# Mutating a minibinder against phosphoribosyl-ATP pyrophosphatase

The target is phosphoribosyl-ATP pyrophosphatase from Myxococcia.

Target sequence: MNRNMEILDRLYEIITARRDERPSGSYVVSLLDGGWDEMAAKVREEAEEVAQAARDEGDDALAHEVADLLFHVWVMMVSRGVPPSAVFAKLEERFGVGGLEEKASRTGEPSQARGQSRSD

Starting binder: DNFFDFLNDPETLETLIKILDMIRDILREKLKNAGGAEAKIIKALLKAIAPIRRFLKRRRDGSGEEIAEIWAEAQ

Co-folded model of the target and the binder:
Amino acid sequence: MNRNMEILDRLYEIITARRDERPSGSYVVSLLDGGWDEMAAKVREEAEEVAQAARDEGDDALAHEVADLLFHVWVMMVSRGVPPSAVFAKLEERFGVGGLEEKASRTGEPSQARGQSRSD
Amino acid sequence: DNFFDFLNDPETLETLIKILDMIRDILREKLKNAGGAEAKIIKALLKAIAPIRRFLKRRRDGSGEEIAEIWAEAQ
């Protein structure tokens, strides 16, 4: 297994532990207790930081902001109980389907667009 | 009395962040029409503002140390 993907699984586990253990003064706990509106607002804020870093800062700063964004997205995933593997499975669908999902609003077209898809 | 005592006041932190956002927006607008030395100076100012703003936001949220600890633990 890729070491970097293991880090993302471990991040999920650590955040889950903070949710369950509720250590005093925990930022993770404060996000979860704040609810969906607060968690969503933080994700939007971190996404803006990524965009600003990409334009105005160096490579290390951009990587830092991407890691912060991922952290806050992972808090939302823990709150819903959605594991990282579900995200990875969705990414594999896009590679394996090649836009079939975008065309899947389709009217029954043959599925040749995903490479080996069947006709509806 | 401590120079850093303002870091414990959420209202002061929010105000400072808003001021930095205004300066950043002004600099970005000026950059659109800047060239040569002026453009380099504006880019340097934007690069200097960004980490200060980031630090203030993390202080406001109480987030910075815990996020770093969790990532280190995930290594």

All structures and binding effects here are computed predictions, not measurements.

## Arginine in place of Lys57, aspartate in place of Arg58

Binder Lys57 forms salt bridges with target Glu45 and Glu49, while Arg58 engages target His64, Glu65 and Asp68. Are these mutations deleterious to binding?

No, they are predicted to be advantageous, and this variant becomes the incumbent, the design that further mutations build on. Arg57 adds target Glu46 to its partners. Its broad charged group may outweigh the cost of putting Asp58 beside the target's negative Asp68.

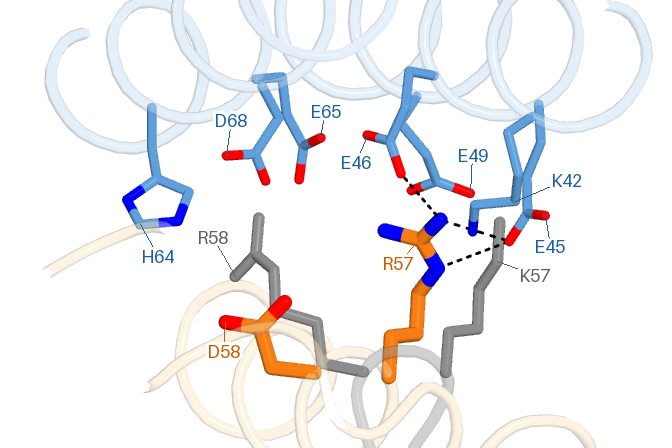
Arg57 and Asp58 (orange) replace the old side chains (gray) near target Glu45, Glu46, Glu49 and Asp68 (blue). Each close-up shows one of several predicted models, with close polar atoms joined by dashes; only those that persist from model to model count as bonds in the text.

## Histidine in place of Arg28, isoleucine in place of Leu46

Binder Arg28 contacts target Gln52, Arg55, Asp56 and Glu57, and Leu46 rests against that same Asp56. What happens to binding in this variant?

It likely goes down. Ile46 keeps its contact, but His28 engages only target Arg55. Shorter and mostly uncharged, histidine probably cannot replace arginine's salt bridges.

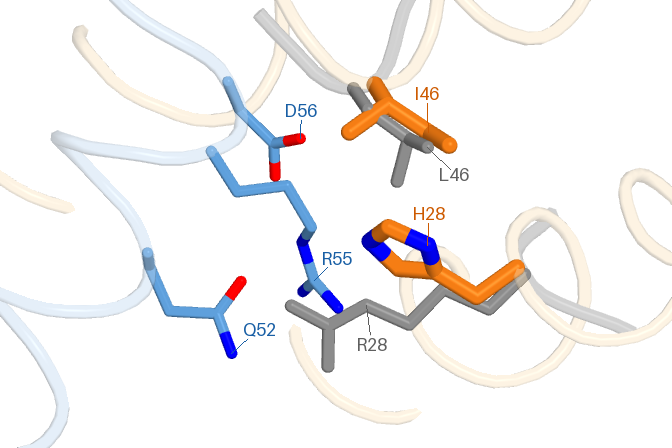
His28 and Ile46 with target Gln52, Arg55 and Asp56, the old binder overlaid on the new pose.

## Valine in place of Ser63, isoleucine in place of Trp71

Binder Ser63 touches target Tyr27, and Trp71 lies against target Ile7, Leu8, Leu11 and Ala67. Do the mutations disrupt association?

Yes, predicted association is severely disrupted, and no reliable bound arrangement emerges. Isoleucine may be too small for tryptophan's hydrophobic patch, though Val63 could also contribute.

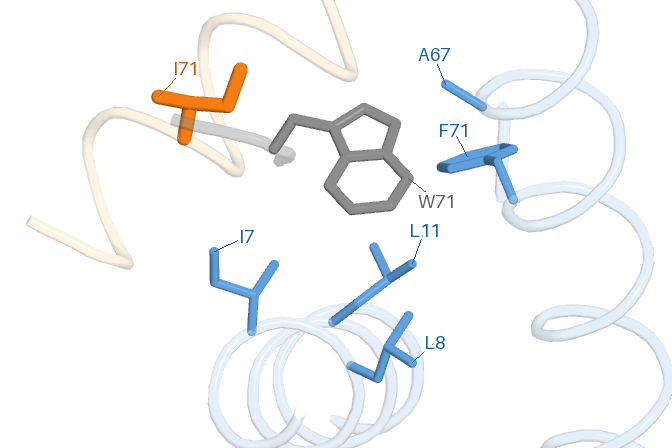
Isoleucine in place of Trp71, with target Ile7, Leu8, Leu11 and Ala67.

## Leucine in place of Arg54, aspartate in place of Glu73

Binder Arg54 contacts target His64 and Glu65, while Glu73 contacts target Ile14 and Arg18. Is this pair deleterious?

Yes, it is modelled as deleterious. Leu54 retains only target His64, and Asp73 makes just a backbone hydrogen bond to target Arg10. Each position loses a salt bridge, a plausible cause.

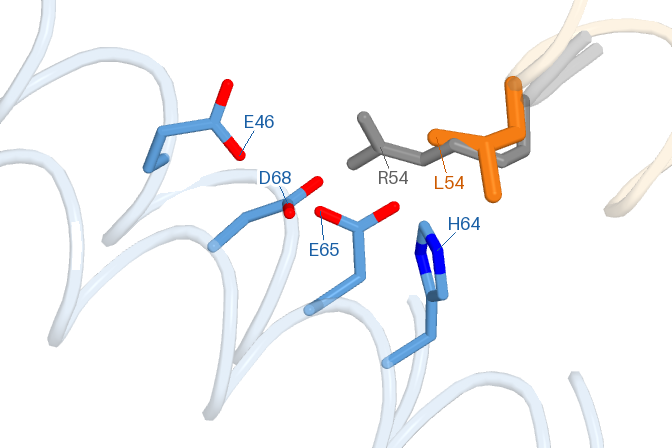
Leucine in place of Arg54, with target His64 and Glu65.

## Asparagine in place of Arg57, glutamate in place of Ala74

Binder Arg57 pairs with target Glu45, Glu46 and Glu49, and Ala74 nestles against target Arg10 and Leu11. What happens to binding?

It likely falls sharply, and the binder cannot be placed with confidence. Removing a positive charge from the acidic patch and crowding alanine's site could both hurt.

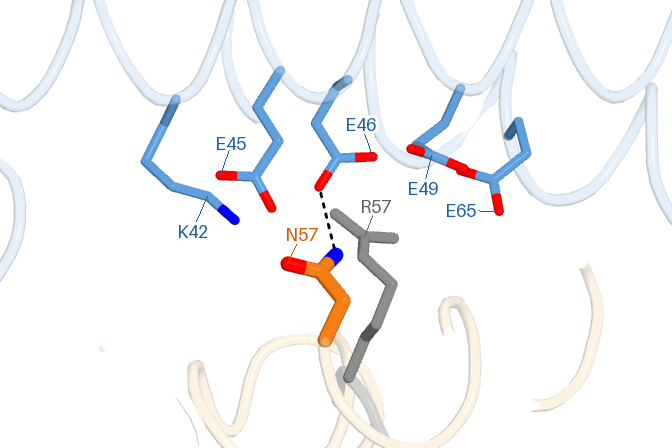
Asparagine in place of Arg57, with target Glu45, Glu46 and Glu49.

## Glutamine in place of Arg28, tyrosine in place of Gln75

Binder Arg28 forms salt bridges with target Asp56 and Glu57, and Gln75 makes a backbone hydrogen bond to target Arg10. Does this pair disrupt association?

Yes, computed association weakens. Gln28 hydrogen-bonds to target Gln52, Arg55 and Asp56, while Tyr75 meets target Ile7. Neutral hydrogen bonds may be a poor substitute for charge pairing here.

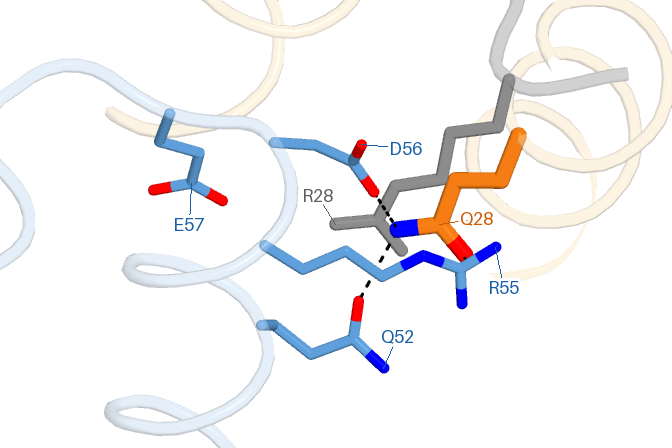
Glutamine in place of Arg28, with target Gln52, Arg55, Asp56 and Glu57.

## Isoleucine in place of Thr12

Binder Thr12, in helix 2, has no lasting contact with the target. Is the mutation deleterious?

No, it is predicted to be about neutral, probably because Ile12 also stays off the interface. It is not carried forward.

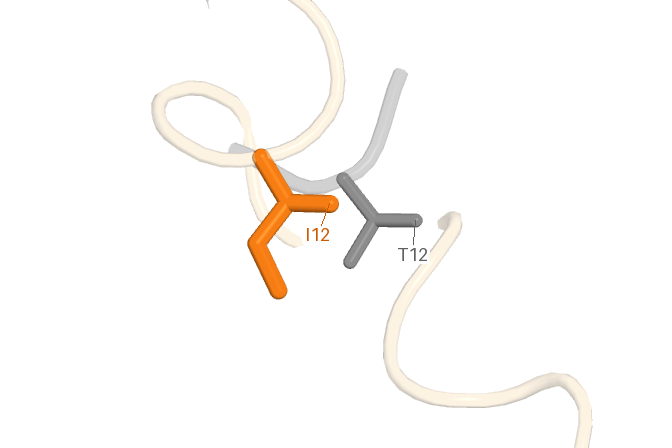
Isoleucine in place of Thr12, with no target residue near enough to draw.

## Phenylalanine in place of Leu46, proline in place of Ala74

Binder Leu46 touches target Asp56, and Ala74 makes a backbone hydrogen bond to target Arg10. What becomes of binding?

It likely drops steeply, with no dependable model of the complex. Proline lacks the amide hydrogen that helices use and may distort the end of helix 4, although the bulky Phe46 could share the blame.

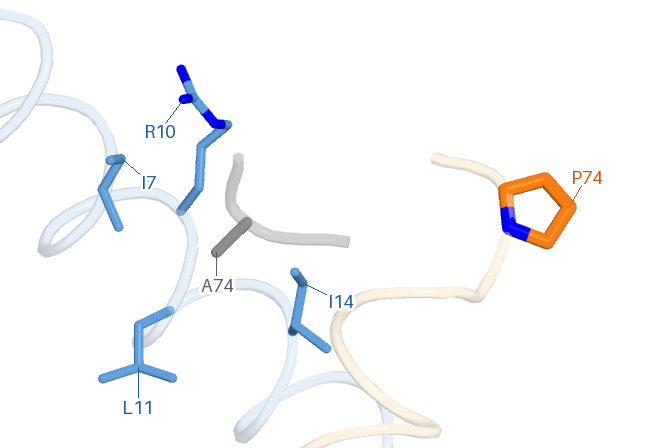
Proline in place of Ala74, overlaid on the earlier pose near target Arg10 and Leu11.

## Methionine in place of Trp71, tyrosine in place of Glu73

Binder Trp71 covers the patch around target Leu11, and Glu73 pairs with target Arg18. Do these mutations disrupt association?

Yes, association is expected to suffer. Met71 touches only target Phe71, and Tyr73 only target Ile14. Reduced hydrophobic coverage and the missing salt bridge may both matter.

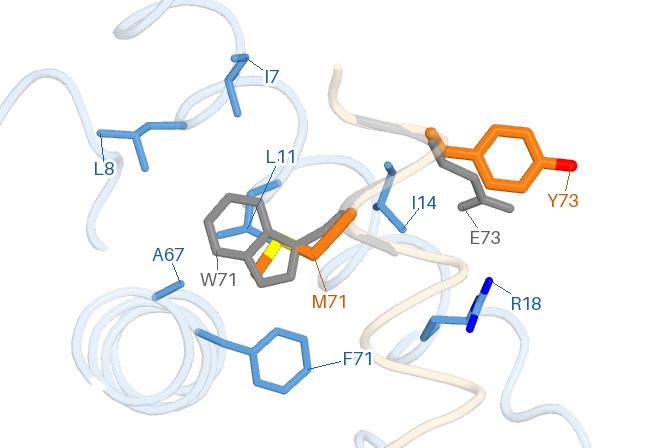
The new Met71 and Tyr73, with target Leu11, Ile14, Arg18 and Phe71.

## Lysine in place of Arg53, tyrosine in place of Asp58

Binder Arg53 pairs with target Glu49, while Asp58 sits near target Asp68. Are the mutations deleterious?

No, they are predicted to be advantageous, and both enter the incumbent. Lys53 keeps the salt bridge, and Tyr58 lies against target Asp68 and hydrogen-bonds to it. Binder Arg57 also trades its salt bridge with target Glu49 for one with Glu65. Relief of charge repulsion may explain the gain, but neither mutation is tested alone.

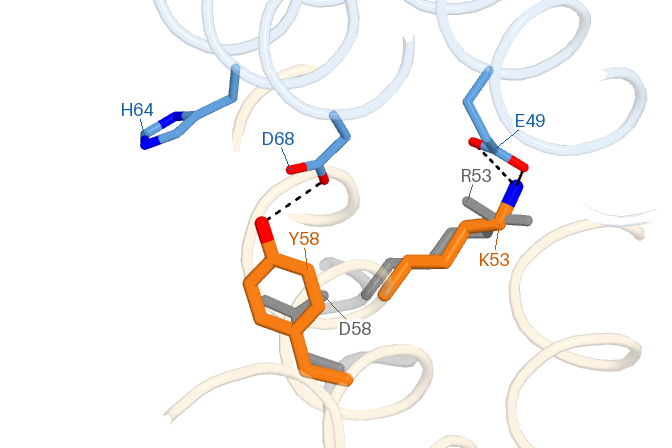
The new Lys53 and Tyr58, with target Glu49, His64 and Asp68.

## Asparagine in place of Glu14, glutamine in place of Glu73

Binder Glu14 has no persistent target partner, whereas Glu73 contacts target Ile14 and Arg18. What happens to binding?

It likely stays put, and the incumbent stands. Asn14 remains off the interface. Gln73 keeps both partners, with a hydrogen bond replacing the salt bridge, so reach and polarity may matter more than charge here.

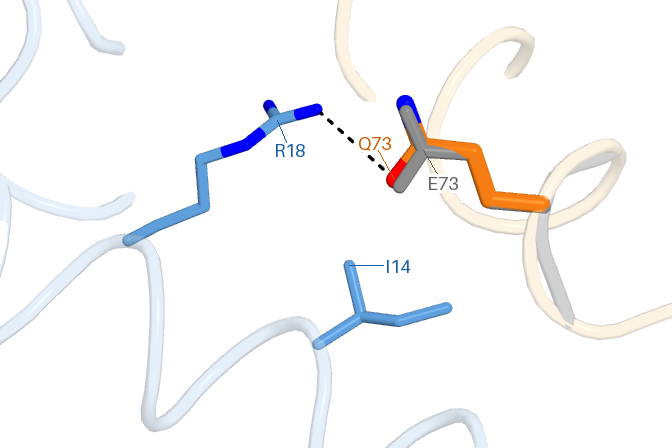
Glutamine in place of Glu73, with target Ile14 and Arg18.

## Isoleucine in place of Leu46

Binder Leu46, in helix 3, leans on target Asp56. Does this mutation alone disrupt association?

No, modelled association is promoted, and Ile46 joins the incumbent. It touches the same residue, so the contacts do not explain the gain. The result suggests that His28 caused the earlier loss when the two came together.

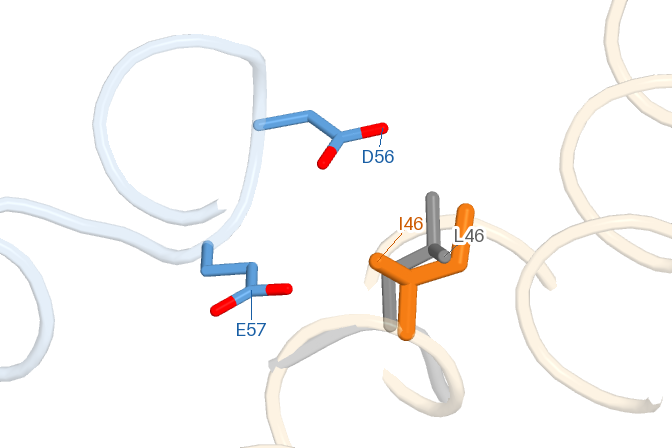
Isoleucine in place of Leu46, with target Asp56 and Glu57.

## Phenylalanine in place of Ile67, methionine in place of Ile70

Binder Ile67 sits against target Tyr27 and Phe71, and Ile70 against target Ile14, Arg18 and Phe71. Is this pair deleterious?

Yes, according to the prediction. Phe67 loses target Tyr27, and Met70 exchanges target Arg18 for Val28. Both remain hydrophobic, so shape probably matters on this surface.

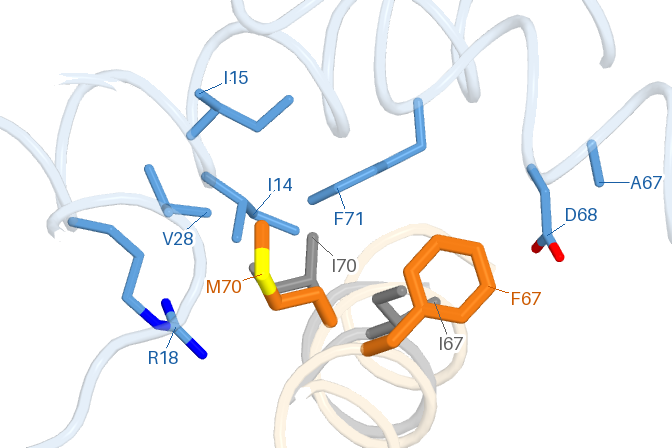
The new Phe67 and Met70, with target Ile14, Arg18, Val28 and Phe71.

## Glutamate in place of Asp25, histidine in place of Arg28

Binder Asp25 makes no stable target contact, while Arg28 reaches target Gln52, Arg55, Asp56 and Glu57. How does binding respond?

It likely goes down. Glu25 gains a salt bridge to target Arg55, and His28 hydrogen-bonds to target Arg55 and Asp56. These apparently fail to make up for arginine's wider network.

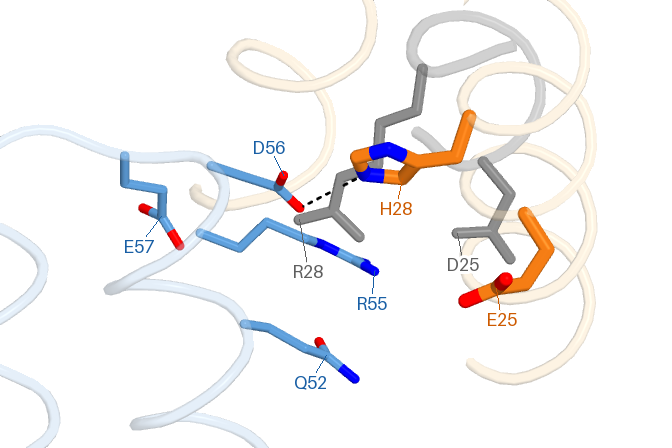
The new Glu25 and His28, with target Gln52, Arg55, Asp56 and Glu57.

## Phenylalanine in place of Ile41, glutamate in place of Ala74

Binder Ile41 has no regular target partner, and Ala74 sits against target Arg10. Do the mutations disrupt association?

Yes, severely, in the prediction. Glu74 only grazes target Ile7, Arg10 and Ile14, suggesting a poor fit for a long, charged side chain. Phe41 stays off the interface but might disturb the binder's fold.

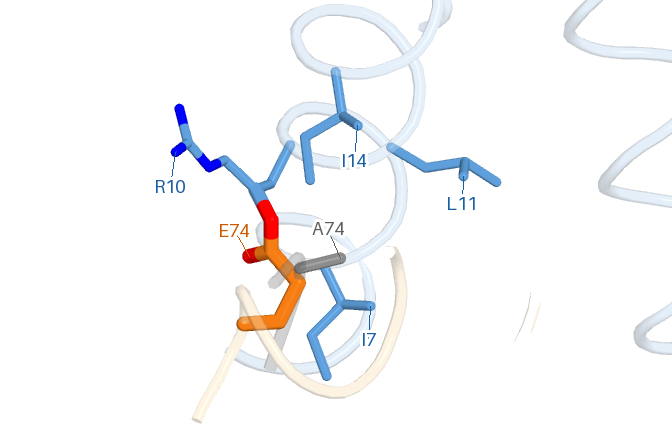
Glutamate in place of Ala74, with target Ile7, Arg10, Leu11 and Ile14.

## Leucine in place of Glu66, isoleucine in place of Glu69

Both binder glutamates pair with target Arg18, and Glu66 also hydrogen-bonds to target Ser26 and the Tyr27 backbone. Are these mutations deleterious?

Yes, the predicted loss is large. Leu66 merely rests on target Tyr27, and Ile69 hardly reaches target Arg18. The likely reason is that hydrocarbon side chains supply neither salt bridges nor hydrogen bonds.

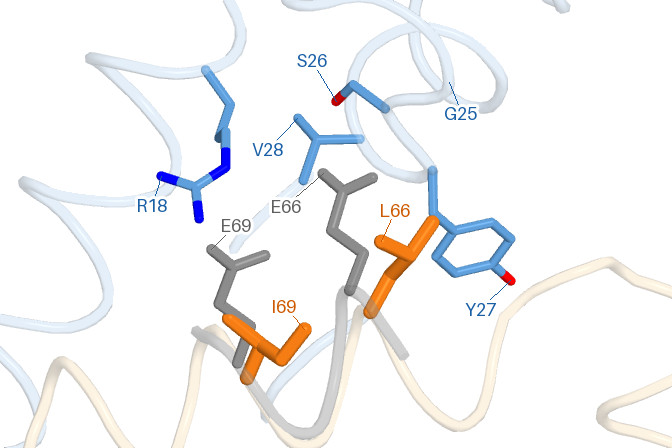
The new Leu66 and Ile69, with target Arg18, Ser26 and Tyr27.

## Threonine in place of Arg28, lysine in place of Arg60

Binder Arg28 bonds to target Gln52, Asp56 and Glu57, and Arg60 pairs with target Glu45. What happens to binding?

It likely goes far down. Thr28 only brushes target Asp56, and Lys60 holds no lasting contact despite its positive charge. Both sites may need arginine's reach.

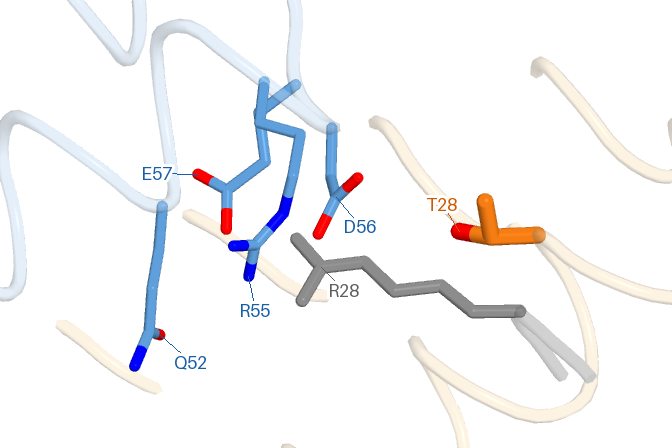
Threonine in place of Arg28, with target Gln52, Arg55, Asp56 and Glu57.

## Arginine in place of Glu66, leucine in place of Ala74

Binder Glu66 engages target Arg18, Ser26 and Tyr27, and Ala74 touches target Arg10. Does this pair disrupt association?

Yes, computed association is badly disrupted. Arg66 hydrogen-bonds to the target's Gly25 backbone but cannot form the salt bridge to Arg18. Leu74 touches target Ile7, Arg10, Leu11 and Ile14, yet loses alanine's backbone hydrogen bond. Extra packing apparently does not offset the lost polar contacts.

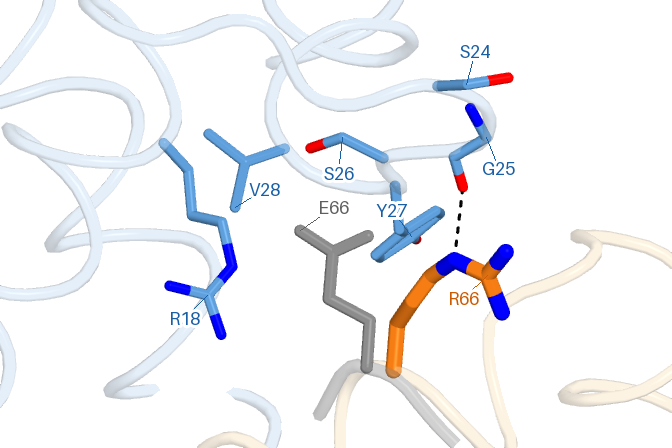
Arginine in place of Glu66, with target Arg18, Gly25, Ser26 and Tyr27.

## Lysine in place of Pro51

Binder Pro51, in helix 3, makes no sustained target contact. Is the mutation deleterious?

Yes, it is predicted to be. Lys51 finds no partner either, but other contacts shift: binder Lys47 leaves target Glu57, and binder Arg57 loses target Glu65. Proline may shape the helix in a way that positions these residues.

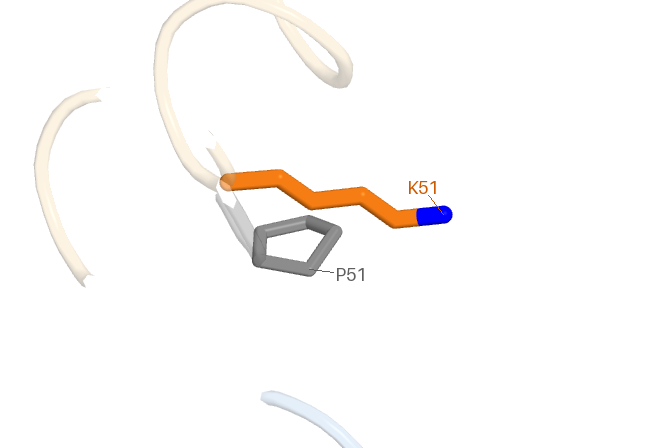
Lysine in place of Pro51, with no target residue near enough to draw.

## What this target wants from a binder

The best design carries Ile46, Lys53, Arg57 and Tyr58, and is predicted to bind far better than the starting binder.

Final sequence: DNFFDFLNDPETLETLIKILDMIRDILREKLKNAGGAEAKIIKALIKAIAPIKRFLRYRRDGSGEEIAEIWAEAQ

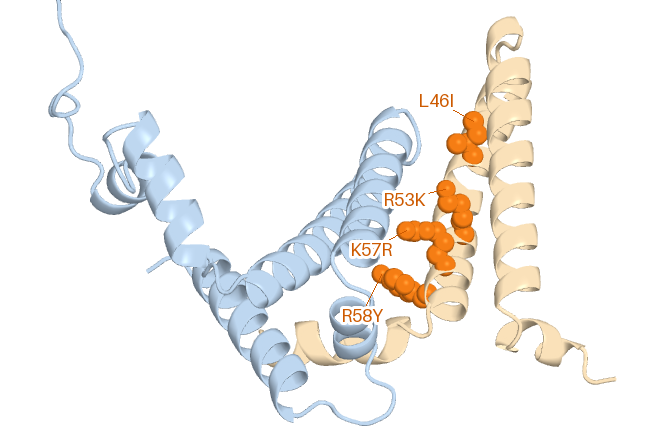
The final complex, with the target pale blue, the binder pale orange and the mutated side chains as orange spheres.

Along binder helices 2 and 3, the predictions favor long, positive side chains facing the target's acids: arginine at 28, 54, 57 and 60, with lysine acceptable at 53. They also favor isoleucine at 46, proline at 51 and a hydrogen-bonding tyrosine at 58, opposite target Asp68.

On helix 4, they favor Ile67, Ile70 and Trp71 against the target's hydrophobic surface, and Glu66 and Glu69 toward target Arg18. Binder position 73 appears to suit glutamate or glutamine, and 74 a small alanine.

The predictions argue against shortening Arg28, neutralizing Arg57, removing the negative charge at 66, shrinking Trp71 or replacing Ala74 with something larger. Each of these warnings rests on paired mutations, so the share of any single position remains an inference.